Scientist: How does a nanobody grip a mostly helical surface where methionines, alanines and a tryptophan lie among acidic and basic side chains? That is the problem posed by this site on a CopY family transcriptional regulator.

The target is: MPNLGELERSVMNVLWDAADPLSVREVQDALGDRDLAYTTVMTVLDRLGGKDMVDRERDGRAFRYVARMTRDAATSEVLHAALDASGDRTSALLHFARTVDPSEAAALRAVLAEIEAADDSA

The starting nanobody, numbered sequentially rather than by an antibody scheme, is: QLQLVESGGGLVQAGGSLRLSCTASGSVSSMGWFRQGPGKEREFVAYIAILFDITYYADSVKGRFTISRDNAKNTLYLQMNSLKSEDTAVYYCAARPLGSPGPAVWGKGTRVTVSS

This is the structural model for those sequences.
Amino acid sequence: MPNLGELERSVMNVLWDAADPLSVREVQDALGDRDLAYTTVMTVLDRLGGKDMVDRERDGRAFRYVARMTRDAATSEVLHAALDASGDRTSALLHFARTVDPSEAAALRAVLAEIEAADDSA
Amino acid sequence: QLQLVESGGGLVQAGGSLRLSCTASGSVSSMGWFRQGPGKEREFVAYIAILFDITYYADSVKGRFTISRDNAKNTLYLQMNSLKSEDTAVYYCAARPLGSPGPAVWGKGTRVTVSS
């Protein structure tokens, strides 16, 4: 069995790629691994629910699951945790910034300009 | 407003163990522990990114301290083993609210004193 962190990532990718909320069986089927038990997929979804990463919706007698945030938002949360763990967020962020691509730098510059414009309006 | 309540600090003999707890009042995306010893700046101890249970430890505590979380209780733990006098500090819980921009929220801290 893959470790739970690997399974959680796999389940989240299934939910992020789905157009609609999914049942446990639909998640199981999408994973494409016939060795994963239904109860294993249920356990992973329950753990993700306990972390507030998925919502559960009632659909008749069954539940359907949907990601509470986008893939990008979830990635941003993990990046923030890494910065917090560095001991000096600003130093780590500046070091990272020196290694980004020119296209990434242009994108960051554009977003920072938008943020400053919104703050000035406030 | 996210609030953090630490507990579990106290006086302990060198070589002993102590378990710190931190309960969050709302949903969080990451939580961790920092400490400030006498005359020192606040320093990183341990942190967890809750998605995928990614943990981080300062080199000075690796192998001795273990960070963990009870999702149902919204509670973070720091198990501190093989304590040394240099671990004496005020330990602060920090957390990021889930889905909210802005700085981490900090607890008031809990004091740990390691006697020789």
């Amino acid at each position: 069995m893959p470790n739970l962190g690997e399974l959680e990532r796999s389940v989240m990718n299934v939910l992020w790629d789905a157009a609609d909320p999914l049942s446990v069986r639909e998640v199981q089927d999408a994973l494409g691994d016939r060795d994963l038990a239904y109860t294993t997929v249920m356990t992973v979804l329950d753990r993700l629910g306990g972390k507030d990463m998925v919502d559960r919706e009632r659909d008749g007698r069954a539940f359907r699951y949907v990601a509470r945030m986008t893939r990008d938002a979830a990635t941003s949360e993990v990046l923030h945790a890494a910065l917090d763990a560095s001991g000096d967020r600003t130093s780590a962020l500046l070091h990272f910034a020196r290694t980004v691509d020119p296209s990434e730098a242009a994108a960051l510059r554009a977003v920072l300009a938008e943020i400053e414009a919104a703050d000035d309006s406030a | 407003q996210l609030q953090l309540v630490e507990s579990g600090g106290g006086l302990v003999q060198a070589g002993g163990s102590l378990r710190l707890s931190c309960t969050a009042s709302g949903s969080v995306s990451s939580m961790g522990w920092f400490r400030q010893g006498p005359g020192k700046e606040r320093e990183f101890v341990a942190y967890i990114a809750i998605l995928f249970d990614i943990t981080y430890y300062a080199d000075s505590v690796k192998g001795r301290f273990t960070i963990s979380r009870d999702n149902a209780k919204n509670t973070l733990y720091l198990q501190m083993n093989s304590l040394k006098s240099e671990d004496t500090a005020v330990y602060y819980c920090a957390a990021r609210p889930l889905g909210s921009p802005g700085p981490a929220v900090w607890g008031k801290g809990t004091r740990v004193t390691v006697s020789s």

Colleague: It has to cover the greasy groups without stranding the charges. Every structure and effect on binding here is computed, not measured, and each outcome reflects how a structure prediction model rates the interface.

Scientist: The first step changes the binder's tyrosine 56 to proline, just past CDR2. What happens?

Colleague: It comes out far behind in the prediction. Tyr56 rests against the target's Ala82 and Ala85, and the variant has no reliable placement. Proline removes both the aromatic ring and a backbone hydrogen-bond donor, so it may disturb the strand too.

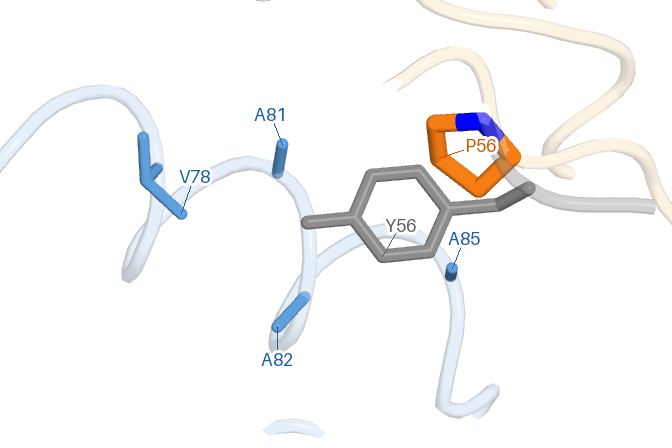
Tyrosine 56 to proline, with the old side chain gray, the new one orange, and target Val78, Ala81, Ala82 and Ala85 blue. Throughout, dashed lines are the polar contacts of just the one model drawn; a bond that most other predictions lack is treated as absent in the text.

Scientist: And serine 27 to glutamate, in CDR1?

Colleague: Predicted affinity is about the same. Ser27 hydrogen-bonds to the target's Asp52. Glutamate forms a salt bridge with target Arg68 but puts its negative charge beside Asp52, and the effects may cancel. Serine stays.

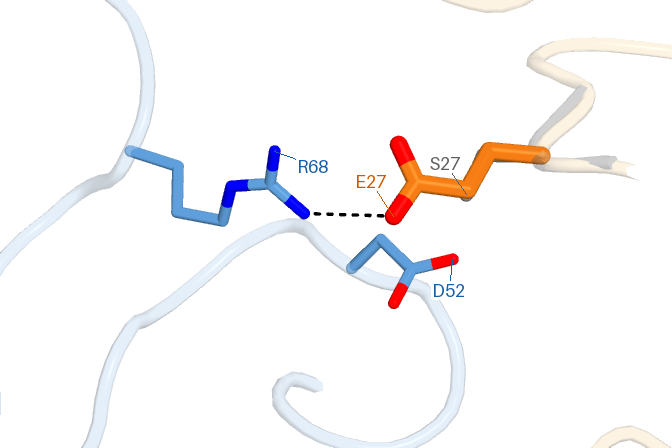
Serine 27 to glutamate, beside target Asp52 and Arg68.

Scientist: What about isoleucine 50 to tyrosine with phenylalanine 52 to glycine, both in CDR2?

Colleague: That pair is far inferior by the score. Ile50 touches the target's Lys51 and makes a backbone hydrogen bond to it, while Phe52 lies against target Glu8 and Arg9. The variant cannot be placed confidently. Added bulk or the missing phenyl ring could be responsible.

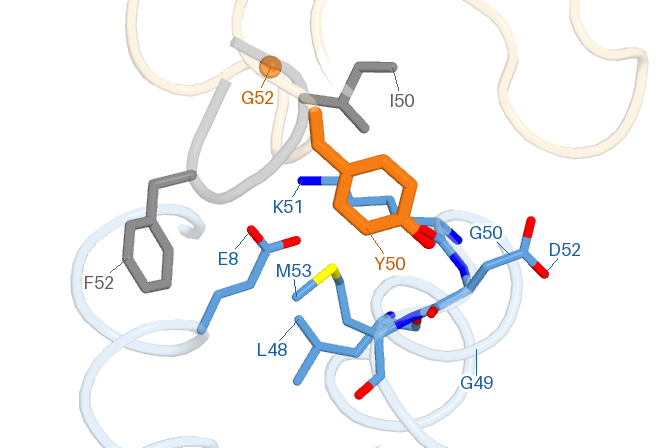
Isoleucine 50 to tyrosine and phenylalanine 52 to glycine, laid onto the earlier pose near target Glu8, Lys51 and Met53.

Scientist: Suppose aspartate 53 goes to lysine in CDR2, and proline 97 to lysine in CDR3?

Colleague: Predicted affinity is much lower, with no dependable binding geometry. Asp53 bridges to the target's Arg47 and Lys51, despite sitting near its Glu8, so reversing the charge plausibly brings repulsion. Pro97 only grazes target Glu77, but it may shape its loop.

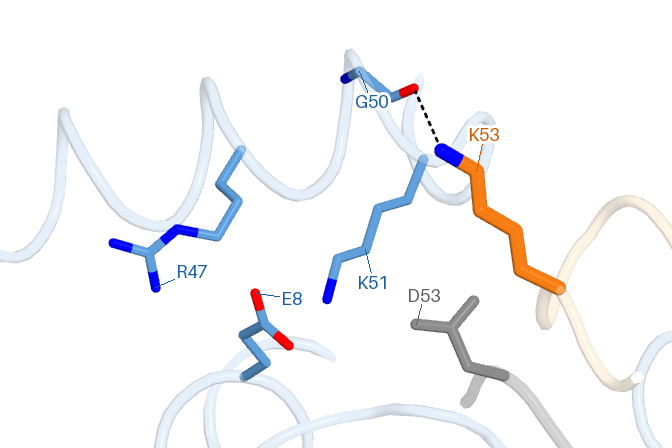
Aspartate 53 to lysine, near target Glu8, Arg47 and Lys51.

Scientist: How do isoleucine 50 to tryptophan and phenylalanine 52 to asparagine fare together?

Colleague: They are predicted to be very harmful. The original residues pack against the target's Lys51, Glu8 and Arg9, and no convincing arrangement replaces that. Again position 50 grows while position 52 loses its ring, so their effects can't be separated.

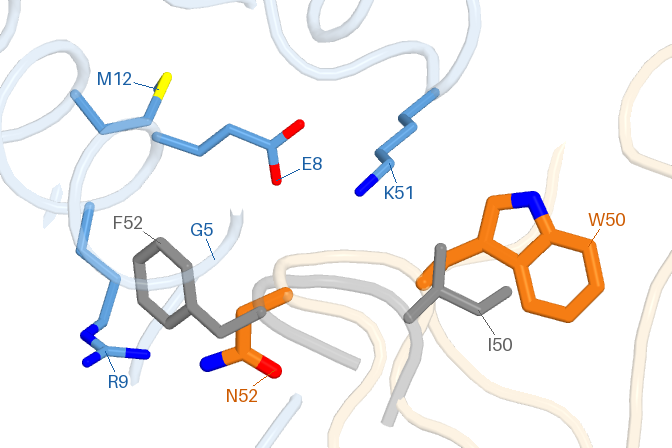
Isoleucine 50 to tryptophan and phenylalanine 52 to asparagine, with target Glu8, Arg9, Met12 and Lys51.

Scientist: What does arginine 96 to lysine do in CDR3?

Colleague: It comes out behind in the prediction. Arg96 leans on the target's His80 and bridges to Asp84, though near the positive Arg89. Lysine merely brushes Asp84. Charge alone seems insufficient without arginine's reach and broad, flat tip.

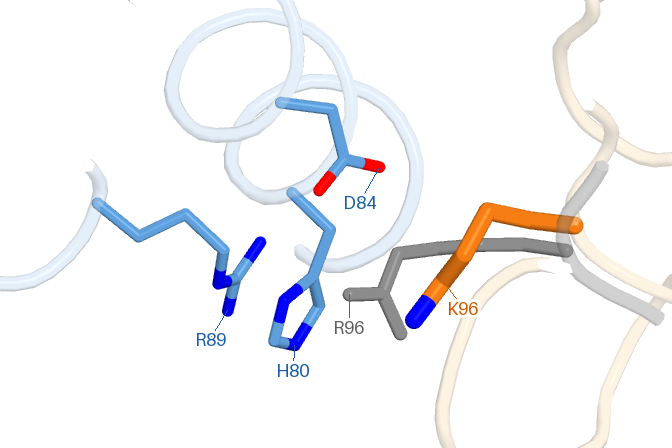
Arginine 96 to lysine, near target His80, Asp84 and Arg89.

Scientist: Further along CDR3, what about glycine 102 to threonine?

Colleague: It is predicted to be harmless, though it isn't kept. Neither residue makes lasting contact with the target, which fits the lack of effect.

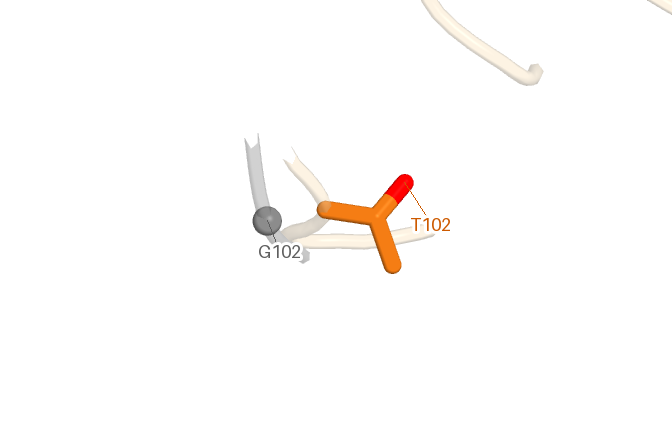
Glycine 102 to threonine, with no target residue close enough to draw.

Scientist: And leucine 98 to threonine, in the same loop?

Colleague: It is roughly level by the score. Leu98 packs against the target's Asp52 and Met69, whereas threonine just skims Glu77. Binder Ser27 and Ser29 also lose contacts, but binder Ile54 gains packing on target Val78, perhaps compensating. The starting sequence remains the working design.

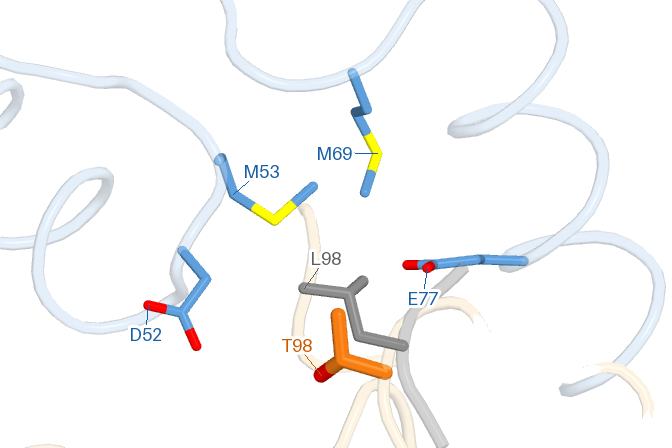
Leucine 98 to threonine, among target Asp52, Met53, Met69 and Glu77.

Scientist: This step pairs serine 29 to asparagine in CDR1 with tyrosine 47 to lysine at the approach to CDR2. What follows?

Colleague: Predicted affinity is higher, and both changes enter the working design. Lys47 keeps tyrosine's packing on the target's Ala81 and replaces a hydrogen bond to Asp84 with a salt bridge. Asn29 touches target Met69 and Glu77 but loses serine's hydrogen bond to Glu77, which binder Ser30 now supplies.

Elsewhere, binder Ser27 gains a hydrogen bond to target Arg68 and binder Phe34 meets Asp84, while the binder's Ile50 loses its backbone bond and Tyr56 its earlier alanine contacts. The new charge pair is an appealing explanation, but neither change is isolated.

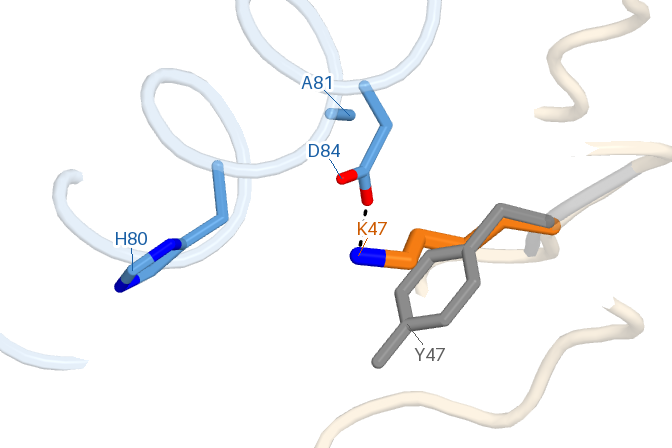
Tyrosine 47 to lysine, with the old binder laid onto the new pose beside target His80, Ala81 and Asp84.

Scientist: From there, what about asparagine 29 to serine with arginine 96 to tyrosine?

Colleague: The variant falls far behind in the prediction and has no trustworthy pose. In the working design, Asn29 touches the target's Met69 and Glu77, while Arg96 now packs on Glu77 and His80 and hydrogen-bonds to the histidine. Since the starting design docks with Ser29, losing arginine is the likelier cause.

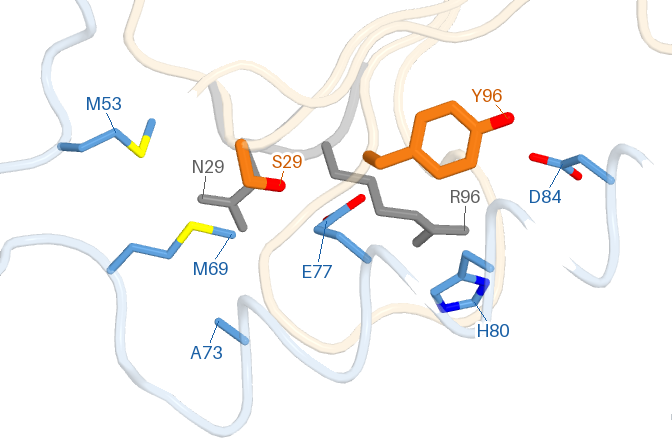
Asparagine 29 to serine and arginine 96 to tyrosine, laid onto the earlier pose near target Met69, Glu77 and His80.

Scientist: And leucine 51 to tyrosine in CDR2, with tyrosine 56 to phenylalanine?

Colleague: Together they are far inferior by the score. Leu51 nestles among the target's Met12, Trp16, Met53 and Met69, with a backbone hydrogen bond to target Lys51. Tyrosine keeps that packing, adds Ala74, and bonds instead to the backbones of Met53 and Met69. Phe56 touches target Ala82 and Ala85 as well as Tyr56's partner, Ala81.

But the binder shifts, its Ile50 loses its packing, and its Ser27 loses the hydrogen bond to target Asp52. A larger residue at 51 may fit only by displacing its neighbours.

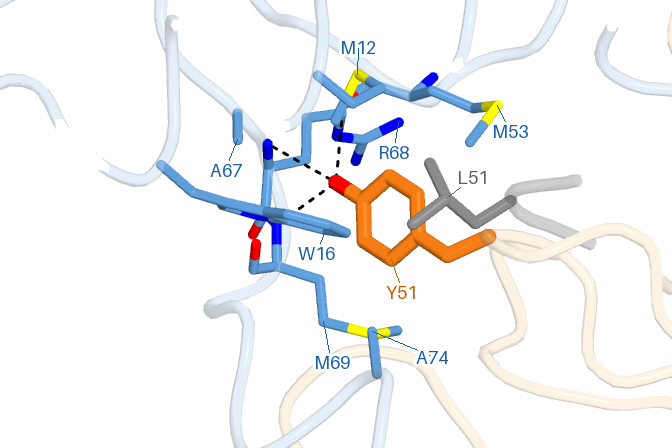
Leucine 51 to tyrosine, among target Met12, Trp16, Met53, Met69 and Ala74.

Scientist: What comes of alanine 49 to valine, also in CDR2?

Colleague: It is predicted to be helpful and joins the working design. Alanine has no stable contact, whereas valine reaches the target's Glu77, probably filling a small gap, since even glutamate has carbons to pack against. Binder Arg96 gains a salt bridge to Glu77 and binder Tyr56 regains target Ala85, although binder Asn29 leaves target Met69.

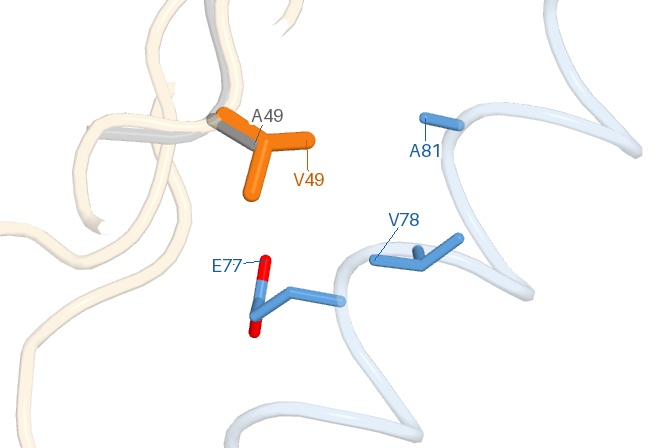
Alanine 49 to valine, beside target Glu77, Val78 and Ala81.

Scientist: How about serine 30 to leucine in CDR1, with arginine 96 to glutamine?

Colleague: Predicted affinity drops sharply, and the binder's position becomes uncertain. Ser30 hydrogen-bonds to the target's Glu77, and Arg96 bridges to it. Removing both the hydroxyl and the positive charge may leave that carboxylate poorly partnered.

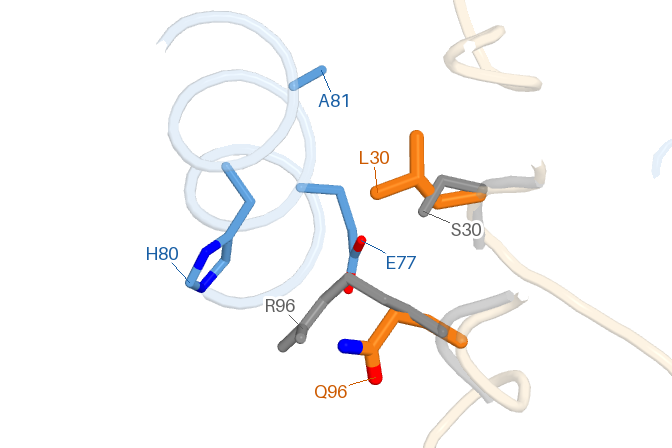
Serine 30 to leucine and arginine 96 to glutamine, with target Glu77, His80 and Ala81.

Scientist: And leucine 51 to glutamate with leucine 98 to arginine?

Colleague: That step is predicted to be very harmful. Glu51 loses leucine's contacts with the target's Met12 and Trp16, lying instead by Met53, Arg68, Met69 and Ala74. Arg98 gives up target Met69 but bridges to Asp55 and bonds to the backbone of Arg68, close to its positive charge. The pose moves and binder Ile50 loses its packing. Putting a charge in a greasy patch may cost more than the new bridge returns.

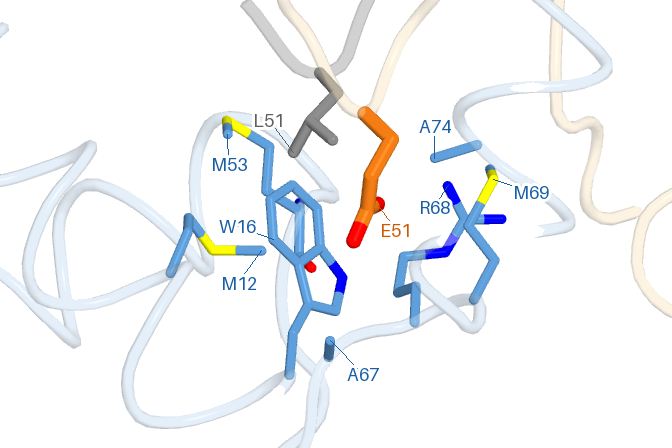
Leucine 51 to glutamate, near target Met12, Trp16, Met53, Arg68 and Met69.

Scientist: What does aspartate 53 to tryptophan do alone?

Colleague: It comes out far behind in the prediction. The salt bridge to the target's Lys51 becomes simple packing. That suggests the charge pair is worth more than a large ring, even with target Glu8 near the aspartate.

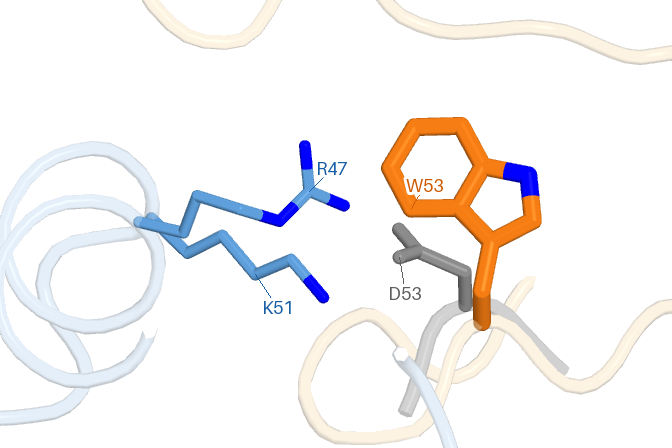
Aspartate 53 to tryptophan, beside target Arg47 and Lys51.

Scientist: What if leucine 51 to phenylalanine accompanies arginine 96 to lysine?

Colleague: Predicted affinity is far lower. Phe51 gains the target's Met69 and Ala74 but loses Met12 and the backbone bond to Lys51. Lys96 retains only packing on target Glu77. The binder's Phe52 also leaves target Glu8 and Met12, and its Asp53 loses the salt bridge. New packing on target Val78 apparently cannot compensate, and either change may contribute.

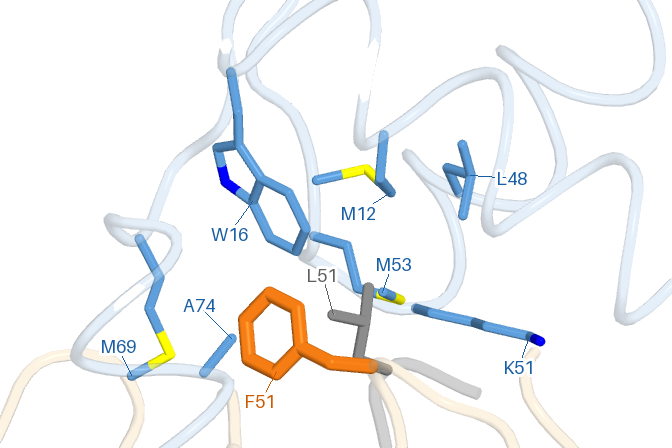
Leucine 51 to phenylalanine, among target Met12, Trp16, Met53, Met69 and Ala74.

Scientist: And aspartate 53 to glycine with isoleucine 54 to leucine, next door?

Colleague: The pair is inferior by the score. Glycine hardly reaches the target's Lys51, and either residue at 54 only grazes the target. The missing salt bridge is the simplest explanation.

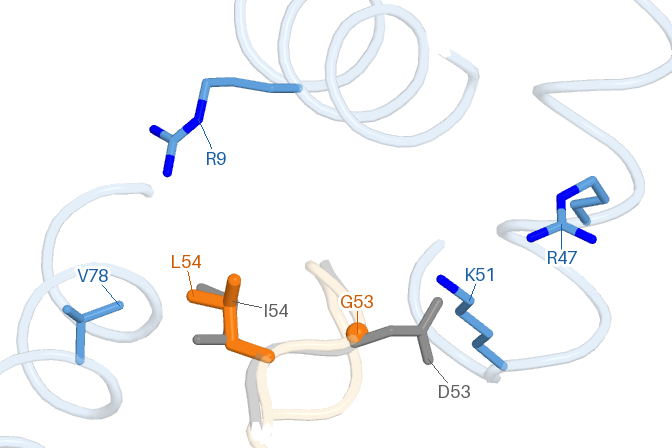
Aspartate 53 to glycine and isoleucine 54 to leucine, with target Arg9, Arg47, Lys51 and Val78.

Scientist: What about valine 28 to alanine in CDR1, with leucine 98 to proline?

Colleague: They land far behind in the prediction. Position 28 skims the target's Met53 either way. Proline loses leucine's packing on target Arg68 and Met69, and binder Ser27 loses its bond to Arg68. Since threonine at 98 is tolerated in the starting design, proline's backbone constraint may matter more than lost packing, though Ala28 could contribute.

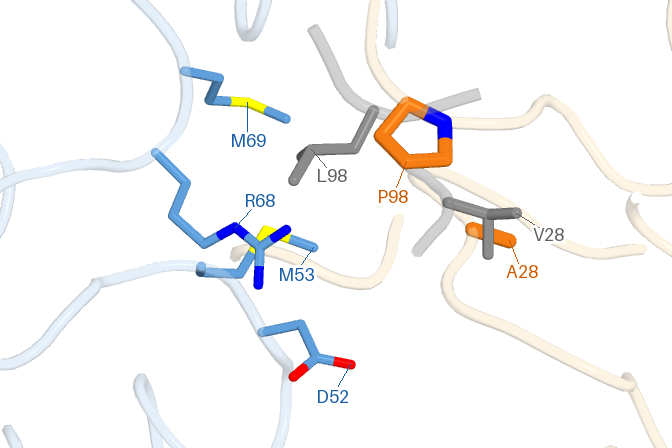
Valine 28 to alanine and leucine 98 to proline, near target Asp52, Met53, Arg68 and Met69.

Scientist: And phenylalanine 52 to tryptophan?

Colleague: Predicted affinity is essentially unchanged, so phenylalanine stays. Both rings cover the target's Glu8, Arg9 and Met12. Tryptophan adds target Trp16, and binder Asn71 meets target Gly50, but the contacts don't explain why this brings no gain.

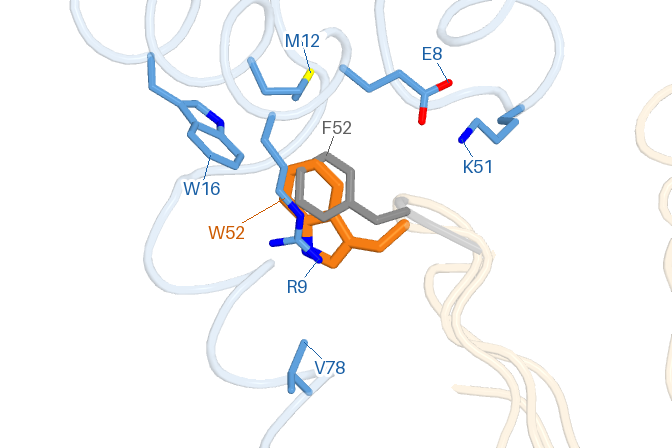
Phenylalanine 52 to tryptophan, against target Glu8, Arg9, Met12 and Trp16.

Scientist: Which design is best overall?

Colleague: The one carrying serine 29 to asparagine, tyrosine 47 to lysine and alanine 49 to valine. It comes out far ahead of the start in the prediction, with a confidently modelled interface.

Its sequence is: QLQLVESGGGLVQAGGSLRLSCTASGSVNSMGWFRQGPGKEREFVAKIVILFDITYYADSVKGRFTISRDNAKNTLYLQMNSLKSEDTAVYYCAARPLGSPGPAVWGKGTRVTVSS

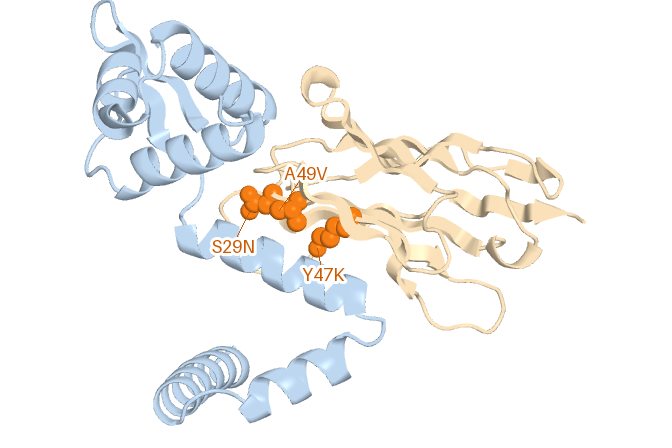
The final complex, with the target pale blue, the binder pale orange, and side chains that differ from the start as orange spheres.

Scientist: So what does this target want from a binder?

Colleague: The predictions favor partners for its charges: binder Lys47 for target Asp84, binder Asp53 for target Lys51, and the binder's Ser30 hydroxyl and Arg96 for target Glu77, with the arginine also engaging His80. They also favor well-fitted nonpolar side chains: Val49 against that glutamate, Leu51 among target Met12, Trp16 and Met53, Ile50 alongside it, and an aromatic ring at 52. The binder's Ser27, Asn29, Phe34, Phe44, Tyr56 and Leu98 extend the contact surface.

They disfavor removing the acid at 53, replacing Arg96 even with lysine, and proline at 56. On evidence from paired changes only, they also argue against large rings at 50 or 51, a charge at 51, losing the ring at 52, and proline at 98. Extra contacts alone are a poor guide to predicted affinity here, especially when they displace existing ones.